Scientist: The target is a PTS EIIB type-3 domain-containing protein, possibly a single domain of it: MKNILLCCAAGMSTSMLVSRMQKYAADQAIDVEINAISINELDSHLANIDCCLLGPQVKYKLAEVQQKLAPLNIPVAVIDIRDYGMMRGDKVLESALAM

The starting binder is this nanobody: EVQLVESGGGLVKPGGSLRLSCAASGFPFSTYAMAWFRQAPGKEREFVSAIRRSGSTRYVDSVKGRFTISRDNAKNSLYLQMNSLRAEDTAVYYCAAENWDFRGGGIKEYWGQGTLVTVSS

Where do they meet?

Colleague: Numbering runs sequentially along each chain, without an antibody scheme. The binder's CDR3 lies against target strands around Asn3 to Leu5 and Glu33 to Asn35. CDR2 meets the target loop from Leu46 to Asp50, and framework residues touch the target's Ser44 and Leu72. All the structures and outcomes here are computed views of the interface, with no laboratory measurement behind them.

Scientist: In CDR3, Trp100 rests against the target's Asn3, Ile4, Leu5, Glu33, Asn35, Asn48 and Ile49. Would mutating tryptophan 100 to phenylalanine give a stronger or weaker binder?

Colleague: Much weaker, in the prediction, than the reference, meaning the best design so far. No reliable binding pose emerges. The smaller ring probably cannot span both the strands and the loop.

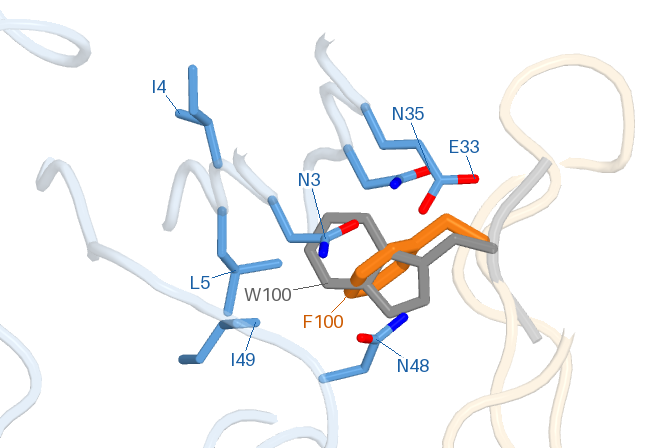
Tryptophan 100 to phenylalanine, with the old side chain gray, the new one orange, and target residues including Leu5, Asn35 and Asn48 blue. Throughout, dashed lines are the polar contacts of just the one model drawn; the description keeps to bonds found in a majority of the models.

Scientist: The backbone of Gly106 in CDR3 hydrogen-bonds to the target's Asn35. Would the glycine 106 to valine variant bind better or worse than the reference?

Colleague: Worse, by prediction, and its placement is uncertain. Branched valine may resist the backbone shape that this bond needs.

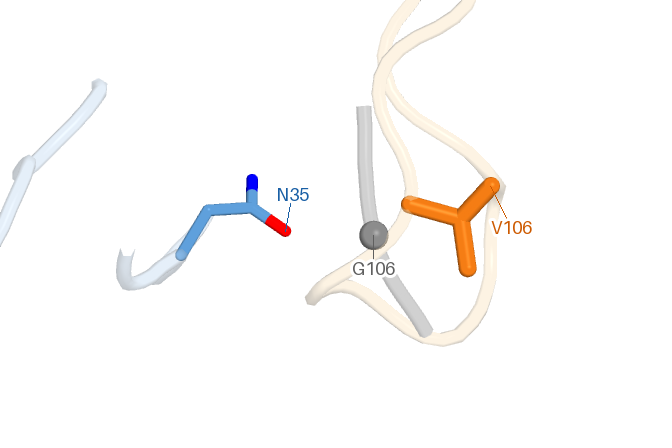
Glycine 106 to valine, beside target Asn35.

Scientist: Its neighbor Ile107 lies against the target's Asn35 and His45. Would binding suffer on changing isoleucine 107 to leucine?

Colleague: Yes, predicted binding suffers badly, leaving no dependable pose. The two side chains are equal in size, so the position of the branch likely matters.

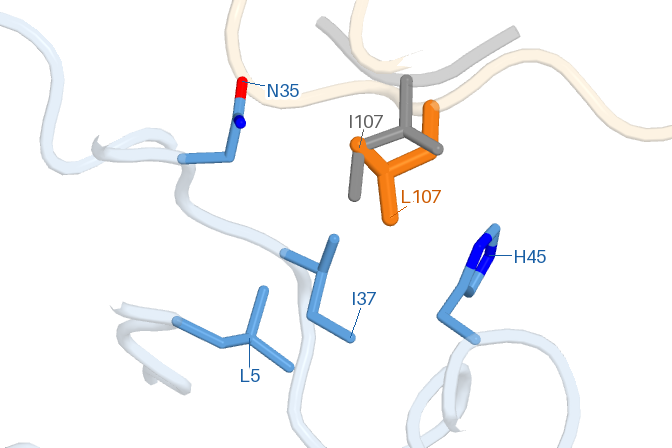
Isoleucine 107 to leucine, with target Leu5, Asn35, Ile37 and His45.

Scientist: Arg103 in CDR3 has no consistent target contact. Is the binder stronger or weaker with arginine 103 to glutamine?

Colleague: Neither; predicted binding is comparable, so the reference stays. Glutamine finds no steady partner either, and the binder's Phe102 loses its packing against target Glu33. The charge at 103 seems dispensable.

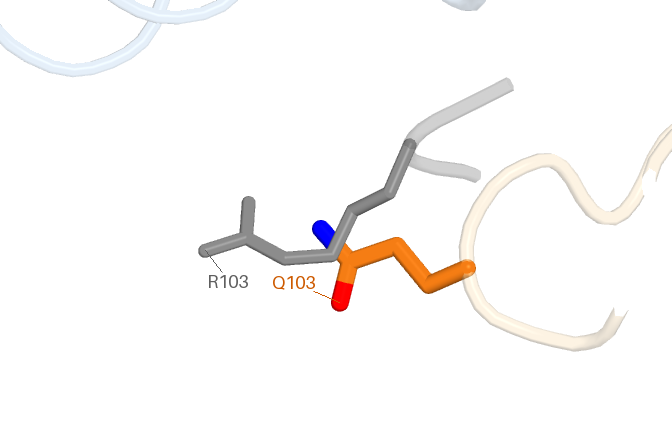
Arginine 103 to glutamine, with the old binder overlaid on the new pose.

Scientist: In CDR2, Arg52 leans on the target's Asn48, hydrogen-bonds to its backbone and forms a salt bridge with target Asp50. Would arginine 52 to asparagine bind better or worse?

Colleague: Far worse than the reference, as modelled, with no trustworthy pose. Short, neutral asparagine presumably supplies neither the reach nor the charge that this loop calls for.

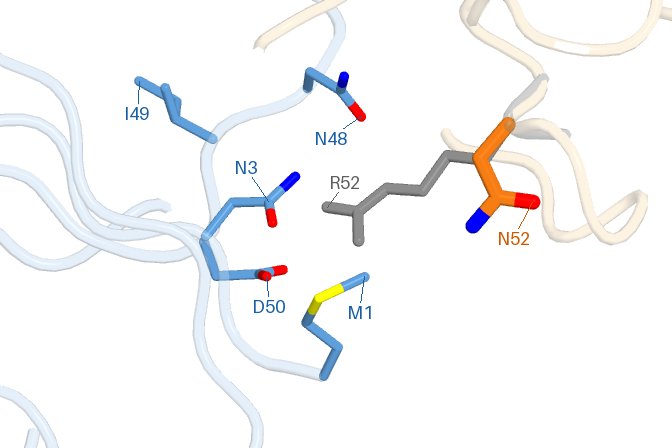
Arginine 52 to asparagine, overlaid on the earlier pose near target Asn48 and Asp50.

Scientist: Ala33 in CDR1 just grazes the target's Asn48. Would alanine 33 to serine hurt binding?

Colleague: Yes, binding is expected to suffer, and the pose becomes uncertain. So light a contact explains little, though a hydroxyl may be costly to bury there.

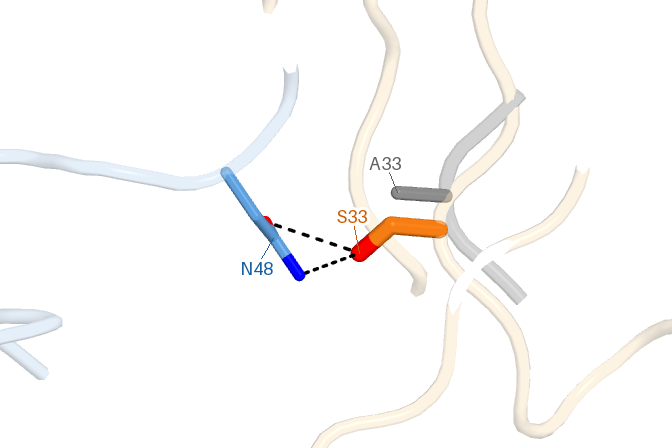
Alanine 33 to serine, beside target Asn48.

Scientist: Take the binder's Arg52 again, which holds target Asn48 and Asp50. Would you call arginine 52 to tyrosine stronger or weaker?

Colleague: Much weaker, according to the prediction, which cannot place it reliably. Tyrosine offers bulk and a hydroxyl but no positive charge, suggesting that filling the space is insufficient.

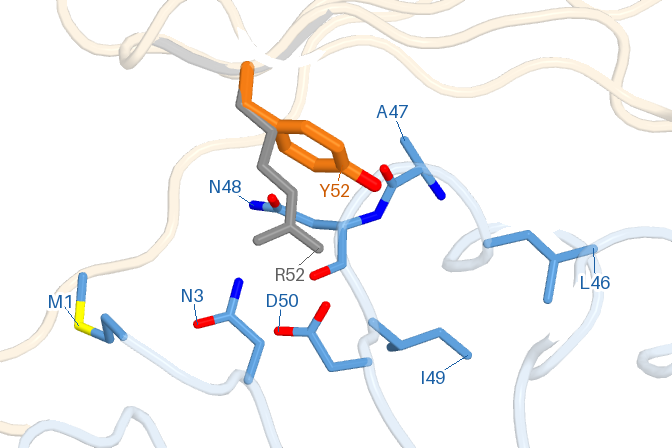
Arginine 52 to tyrosine, overlaid on the earlier pose near target Ala47, Asn48 and Asp50.

Scientist: Arg58 in CDR2 hydrogen-bonds to the target backbone at Leu46 and Ile49, pairs with its Asp50 and touches its Ile74. Does arginine 58 to lysine bind better or worse?

Colleague: Worse, in the computation, with no settled pose. Lysine keeps the charge, so the likely loss is arginine's flat guanidinium group, which can bond to several backbone carbonyls at once.

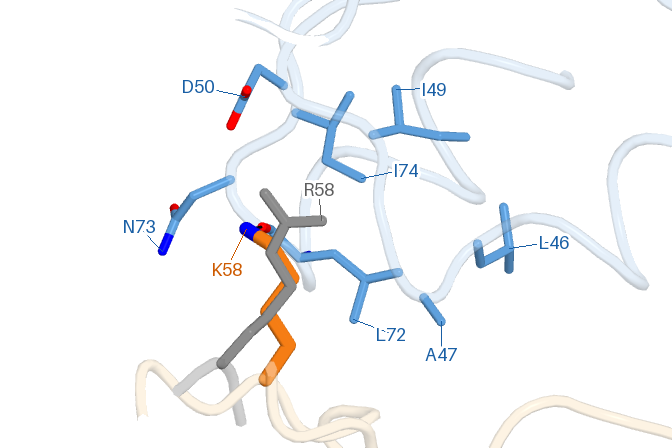
Arginine 58 to lysine, with target Leu46, Ile49, Asp50 and Ile74.

Scientist: The binder's Trp100 spans the target strands and the loop at Asn48 and Ile49. Would binding suffer with tryptophan 100 to serine?

Colleague: Yes, the predicted loss is large, and no convincing pose remains. Tiny serine would presumably leave most of that surface uncovered.

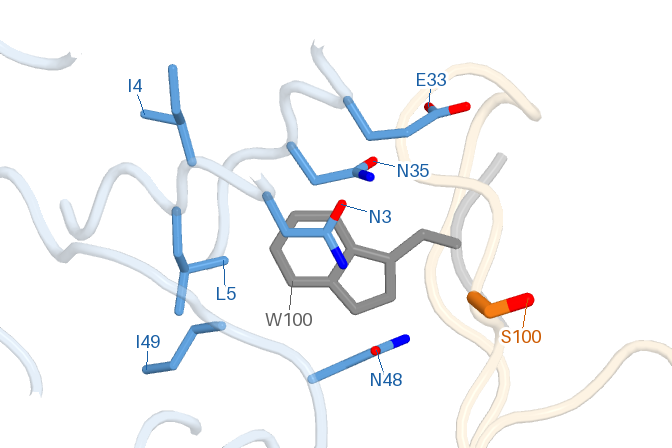
Tryptophan 100 to serine, overlaid on the earlier pose near target Leu5, Glu33 and Ile49.

Scientist: What about arginine 103 to glycine, at the CDR3 position lacking a steady target partner: stronger or weaker?

Colleague: Stronger, by prediction, and this variant becomes the reference. Gly103 makes no steady contact itself, but the interface shifts. The binder's Phe37 meets target Ser44, Arg52 adds a hydrogen bond to target Asn48, and Arg58 touches target Leu72. Meanwhile the binder's Val60 leaves Leu72, and its Glu98 loses a bond to the Asn48 backbone. Since glutamine also removes the charge without helping, glycine's backbone freedom may be what lets CDR3 settle better.

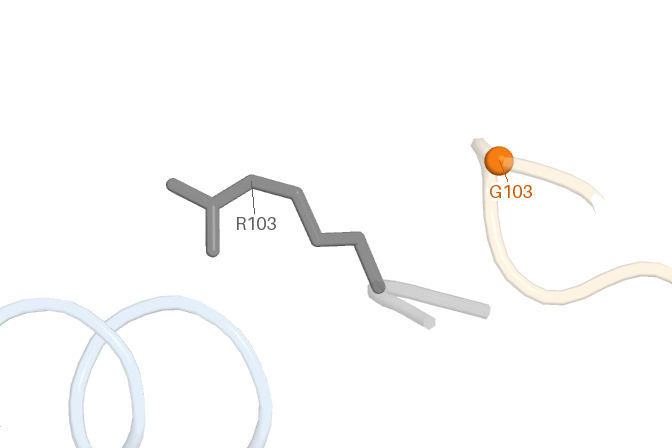
Arginine 103 to glycine, with the old binder overlaid on the new pose.

Scientist: With Gly103 in place, the binder's Trp100 still covers the target strands and Asn48. Would tryptophan 100 to tyrosine bind better or worse?

Colleague: Far worse, as predicted binding goes, with no reliable placement. Together with phenylalanine and serine, this points to a need for the broad indole, which even a ring bearing a hydrogen-bond donor does not replace.

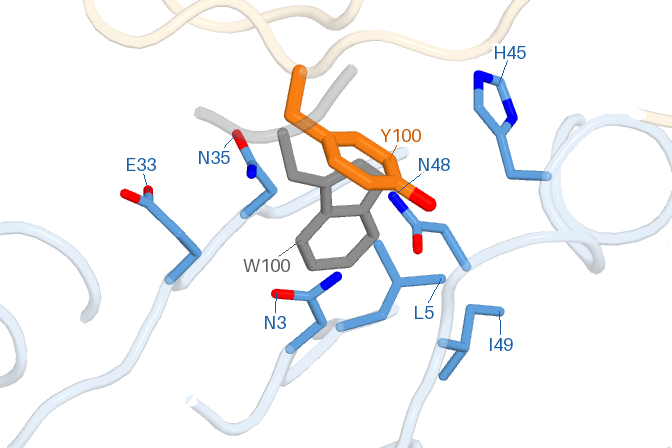
Tryptophan 100 to tyrosine, overlaid on the earlier pose near target Leu5, Asn35 and Asn48.

Scientist: Phe102 in CDR3 only brushes the target's Glu33. Would phenylalanine 102 to arginine harm binding?

Colleague: No, modelled binding improves, and the mutation joins Gly103 in the reference. Arg102 forms a salt bridge with target Asp31. The binder also gains Trp100 packing against target Ile49, a Gly103 backbone hydrogen bond to target Glu33, and a Glu109 hydrogen bond to target His45. A long, positive side chain probably suits this acidic patch better than a nonpolar ring.

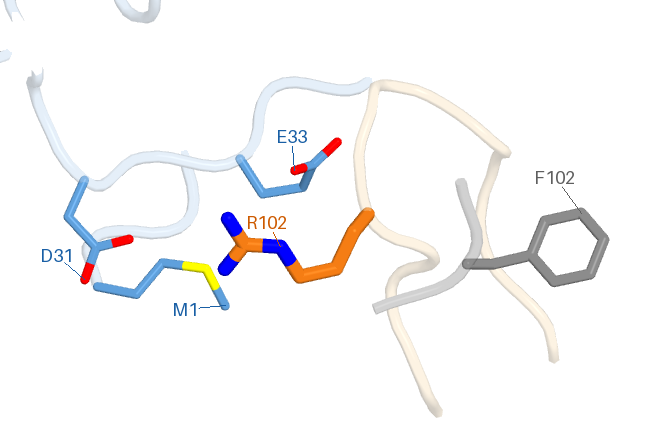
Phenylalanine 102 to arginine, with the old binder overlaid on the new pose near target Met1, Asp31 and Glu33.

Scientist: The binder's Arg58 still bonds to the target backbone at Leu46 and Ile49 and touches Ile74. Is arginine 58 to tryptophan stronger or weaker?

Colleague: Much weaker in the prediction, and without a credible pose. A rigid indole likely cannot reproduce those bonds and may crowd the loop.

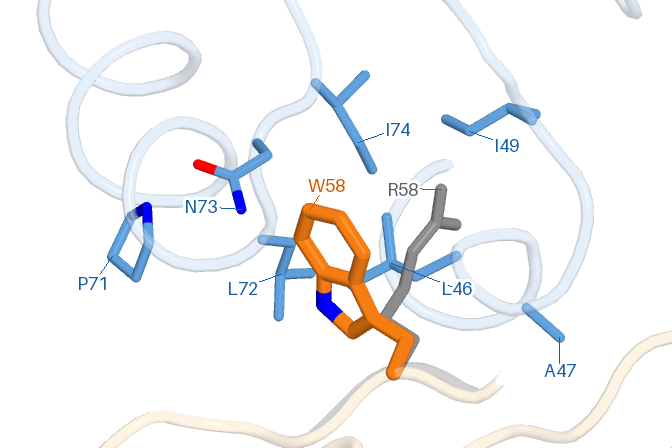
Arginine 58 to tryptophan, overlaid on the earlier pose near target Leu46, Ile49 and Ile74.

Scientist: The binder's Arg52 now bonds to both the backbone and side chain of target Asn48, while pairing with Asp50. Would arginine 52 to leucine bind better or worse?

Colleague: It is expected to bind far worse, and its position is unresolved. Leucine's side chain can form neither hydrogen bonds nor a salt bridge, which plausibly explains the drop.

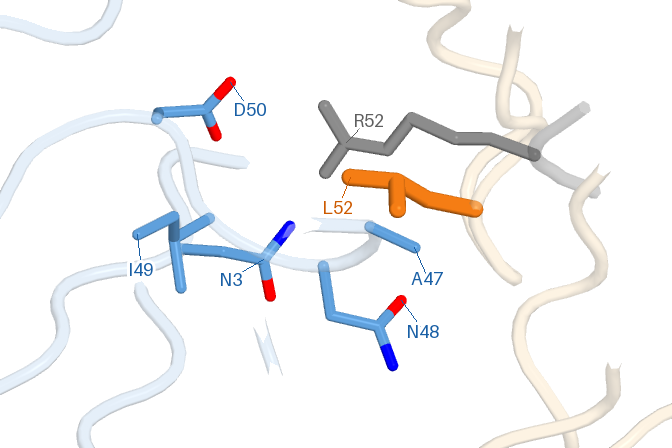
Arginine 52 to leucine, with target Asn48, Ile49 and Asp50.

Scientist: Glu109 in CDR3 hydrogen-bonds to the target's His45. Would binding suffer with glutamate 109 to glutamine?

Colleague: No, predicted binding improves, so the reference now carries Gln109 too. It lies against His45 and hydrogen-bonds to the backbone of target Ser44. The amide can donate a hydrogen bond to a backbone carbonyl, as a charged carboxylate cannot, and that may be its advantage.

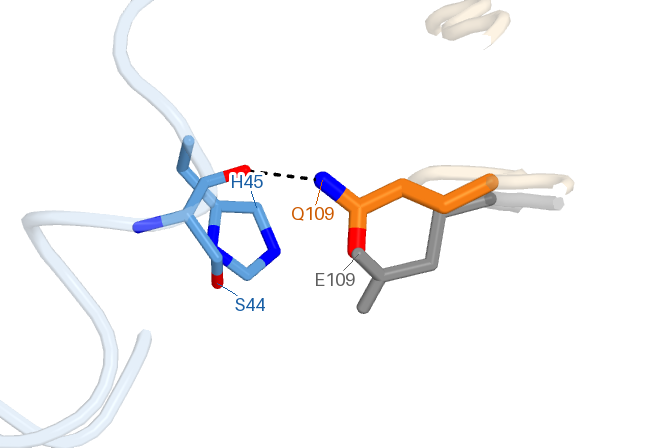
Glutamate 109 to glutamine, with target Ser44 and His45.

Scientist: In this reference, the binder's Arg58 bonds to the target backbone at Leu46, Ala47 and Ile49 and touches Ile74. Would arginine 58 to isoleucine be stronger or weaker?

Colleague: Weaker, as computed. Ile58 rests on target Leu72, with none of those bonds. The binder's Arg52 also loses its bond to the target's Asn48 backbone, and Trp100 leaves target Ile49. Nonpolar packing seems a poor exchange for holding the loop's backbone.

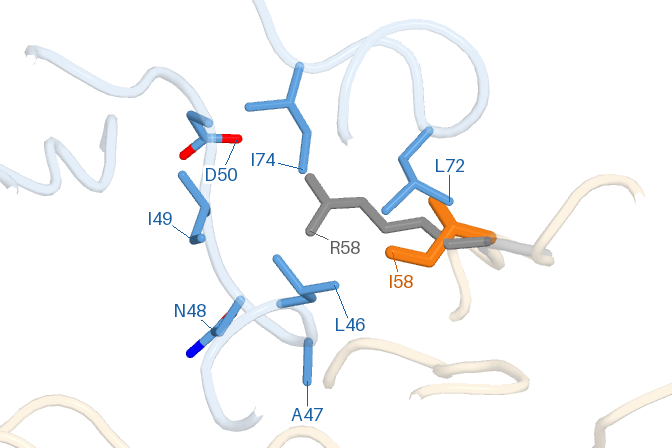
Arginine 58 to isoleucine, with target Leu46, Ala47, Ile49 and Leu72.

Scientist: The binder's Ile107 still sits against target Asn35 and His45. On the present reference, does isoleucine 107 to leucine bind better or worse?

Colleague: Far worse again, by prediction. Leucine keeps both partners, but the binder's Asp61 leaves target Pro71, and its Gly104 loses a backbone hydrogen bond to target Glu33. Different branching may nudge CDR3 out of position, although the contacts hardly explain so large a drop.

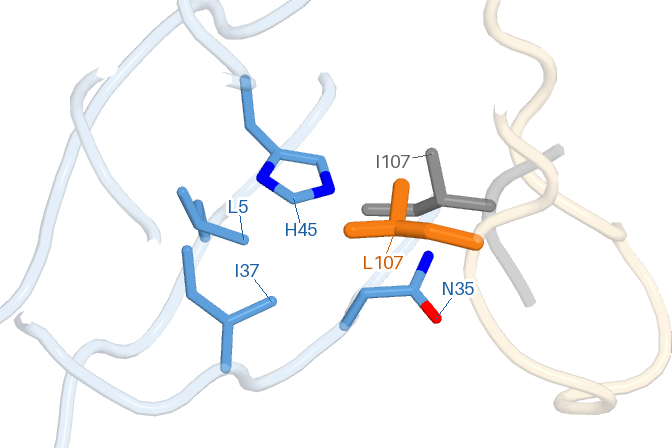
Isoleucine 107 to leucine, with target Leu5, Asn35, Ile37 and His45.

Scientist: And with the binder's Arg52 still holding target Asn48 and Asp50, would arginine 52 to asparagine hurt this reference?

Colleague: Yes, modelled binding suffers. Asn52 has no lasting target contact, and packing is lost between the binder's Gln109 and target His45, and between its Trp111 and target Ser44. The drop is milder than in the starting design, perhaps because the other mutations help hold the complex together.

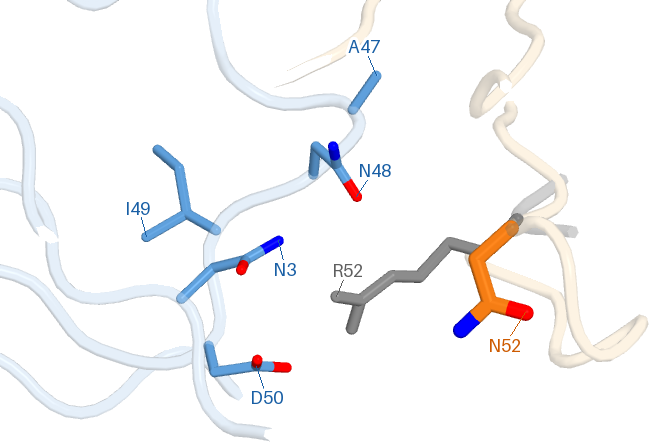
Arginine 52 to asparagine, with target Ala47, Asn48 and Asp50.

Scientist: Which variant ranks best overall?

Colleague: The one combining arginine 103 to glycine, phenylalanine 102 to arginine and glutamate 109 to glutamine. It is predicted to bind far better than the start, with a confidently modelled interface: EVQLVESGGGLVKPGGSLRLSCAASGFPFSTYAMAWFRQAPGKEREFVSAIRRSGSTRYVDSVKGRFTISRDNAKNSLYLQMNSLRAEDTAVYYCAAENWDRGGGGIKQYWGQGTLVTVSS

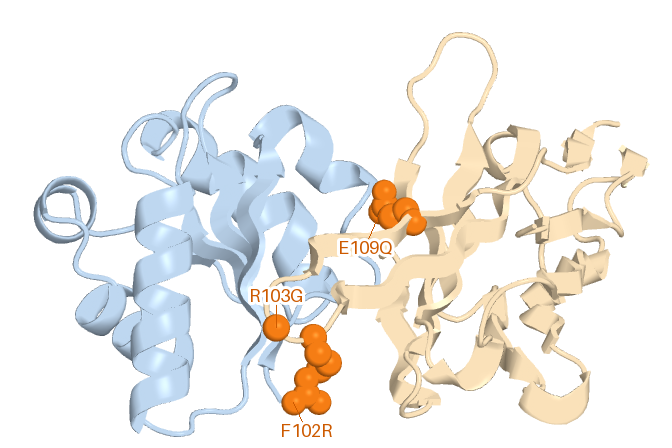
The whole complex, with the target pale blue, the binder pale orange, and side chains that differ from the start as orange spheres.

Scientist: So what does this target want from a binder?

Colleague: The predictions favor tryptophan at binder position 100, spanning the target strands and adjacent loop, and isoleucine at 107 against target Asn35 and His45. In CDR2 they favor arginine at 52 for target Asn48 and Asp50, and at 58 for the target backbone at Leu46, Ala47 and Ile49.

Around that core, they prefer arginine at 102 facing the target's acidic Asp31 and Glu33, flexible glycine at 103, and a neutral amide at 109 beside target Ser44 and His45. They argue against shrinking the binder's Trp100, moving the branch of Ile107, putting valine at 106 or serine at 33, and replacing Arg52 or Arg58, even with lysine in the latter case.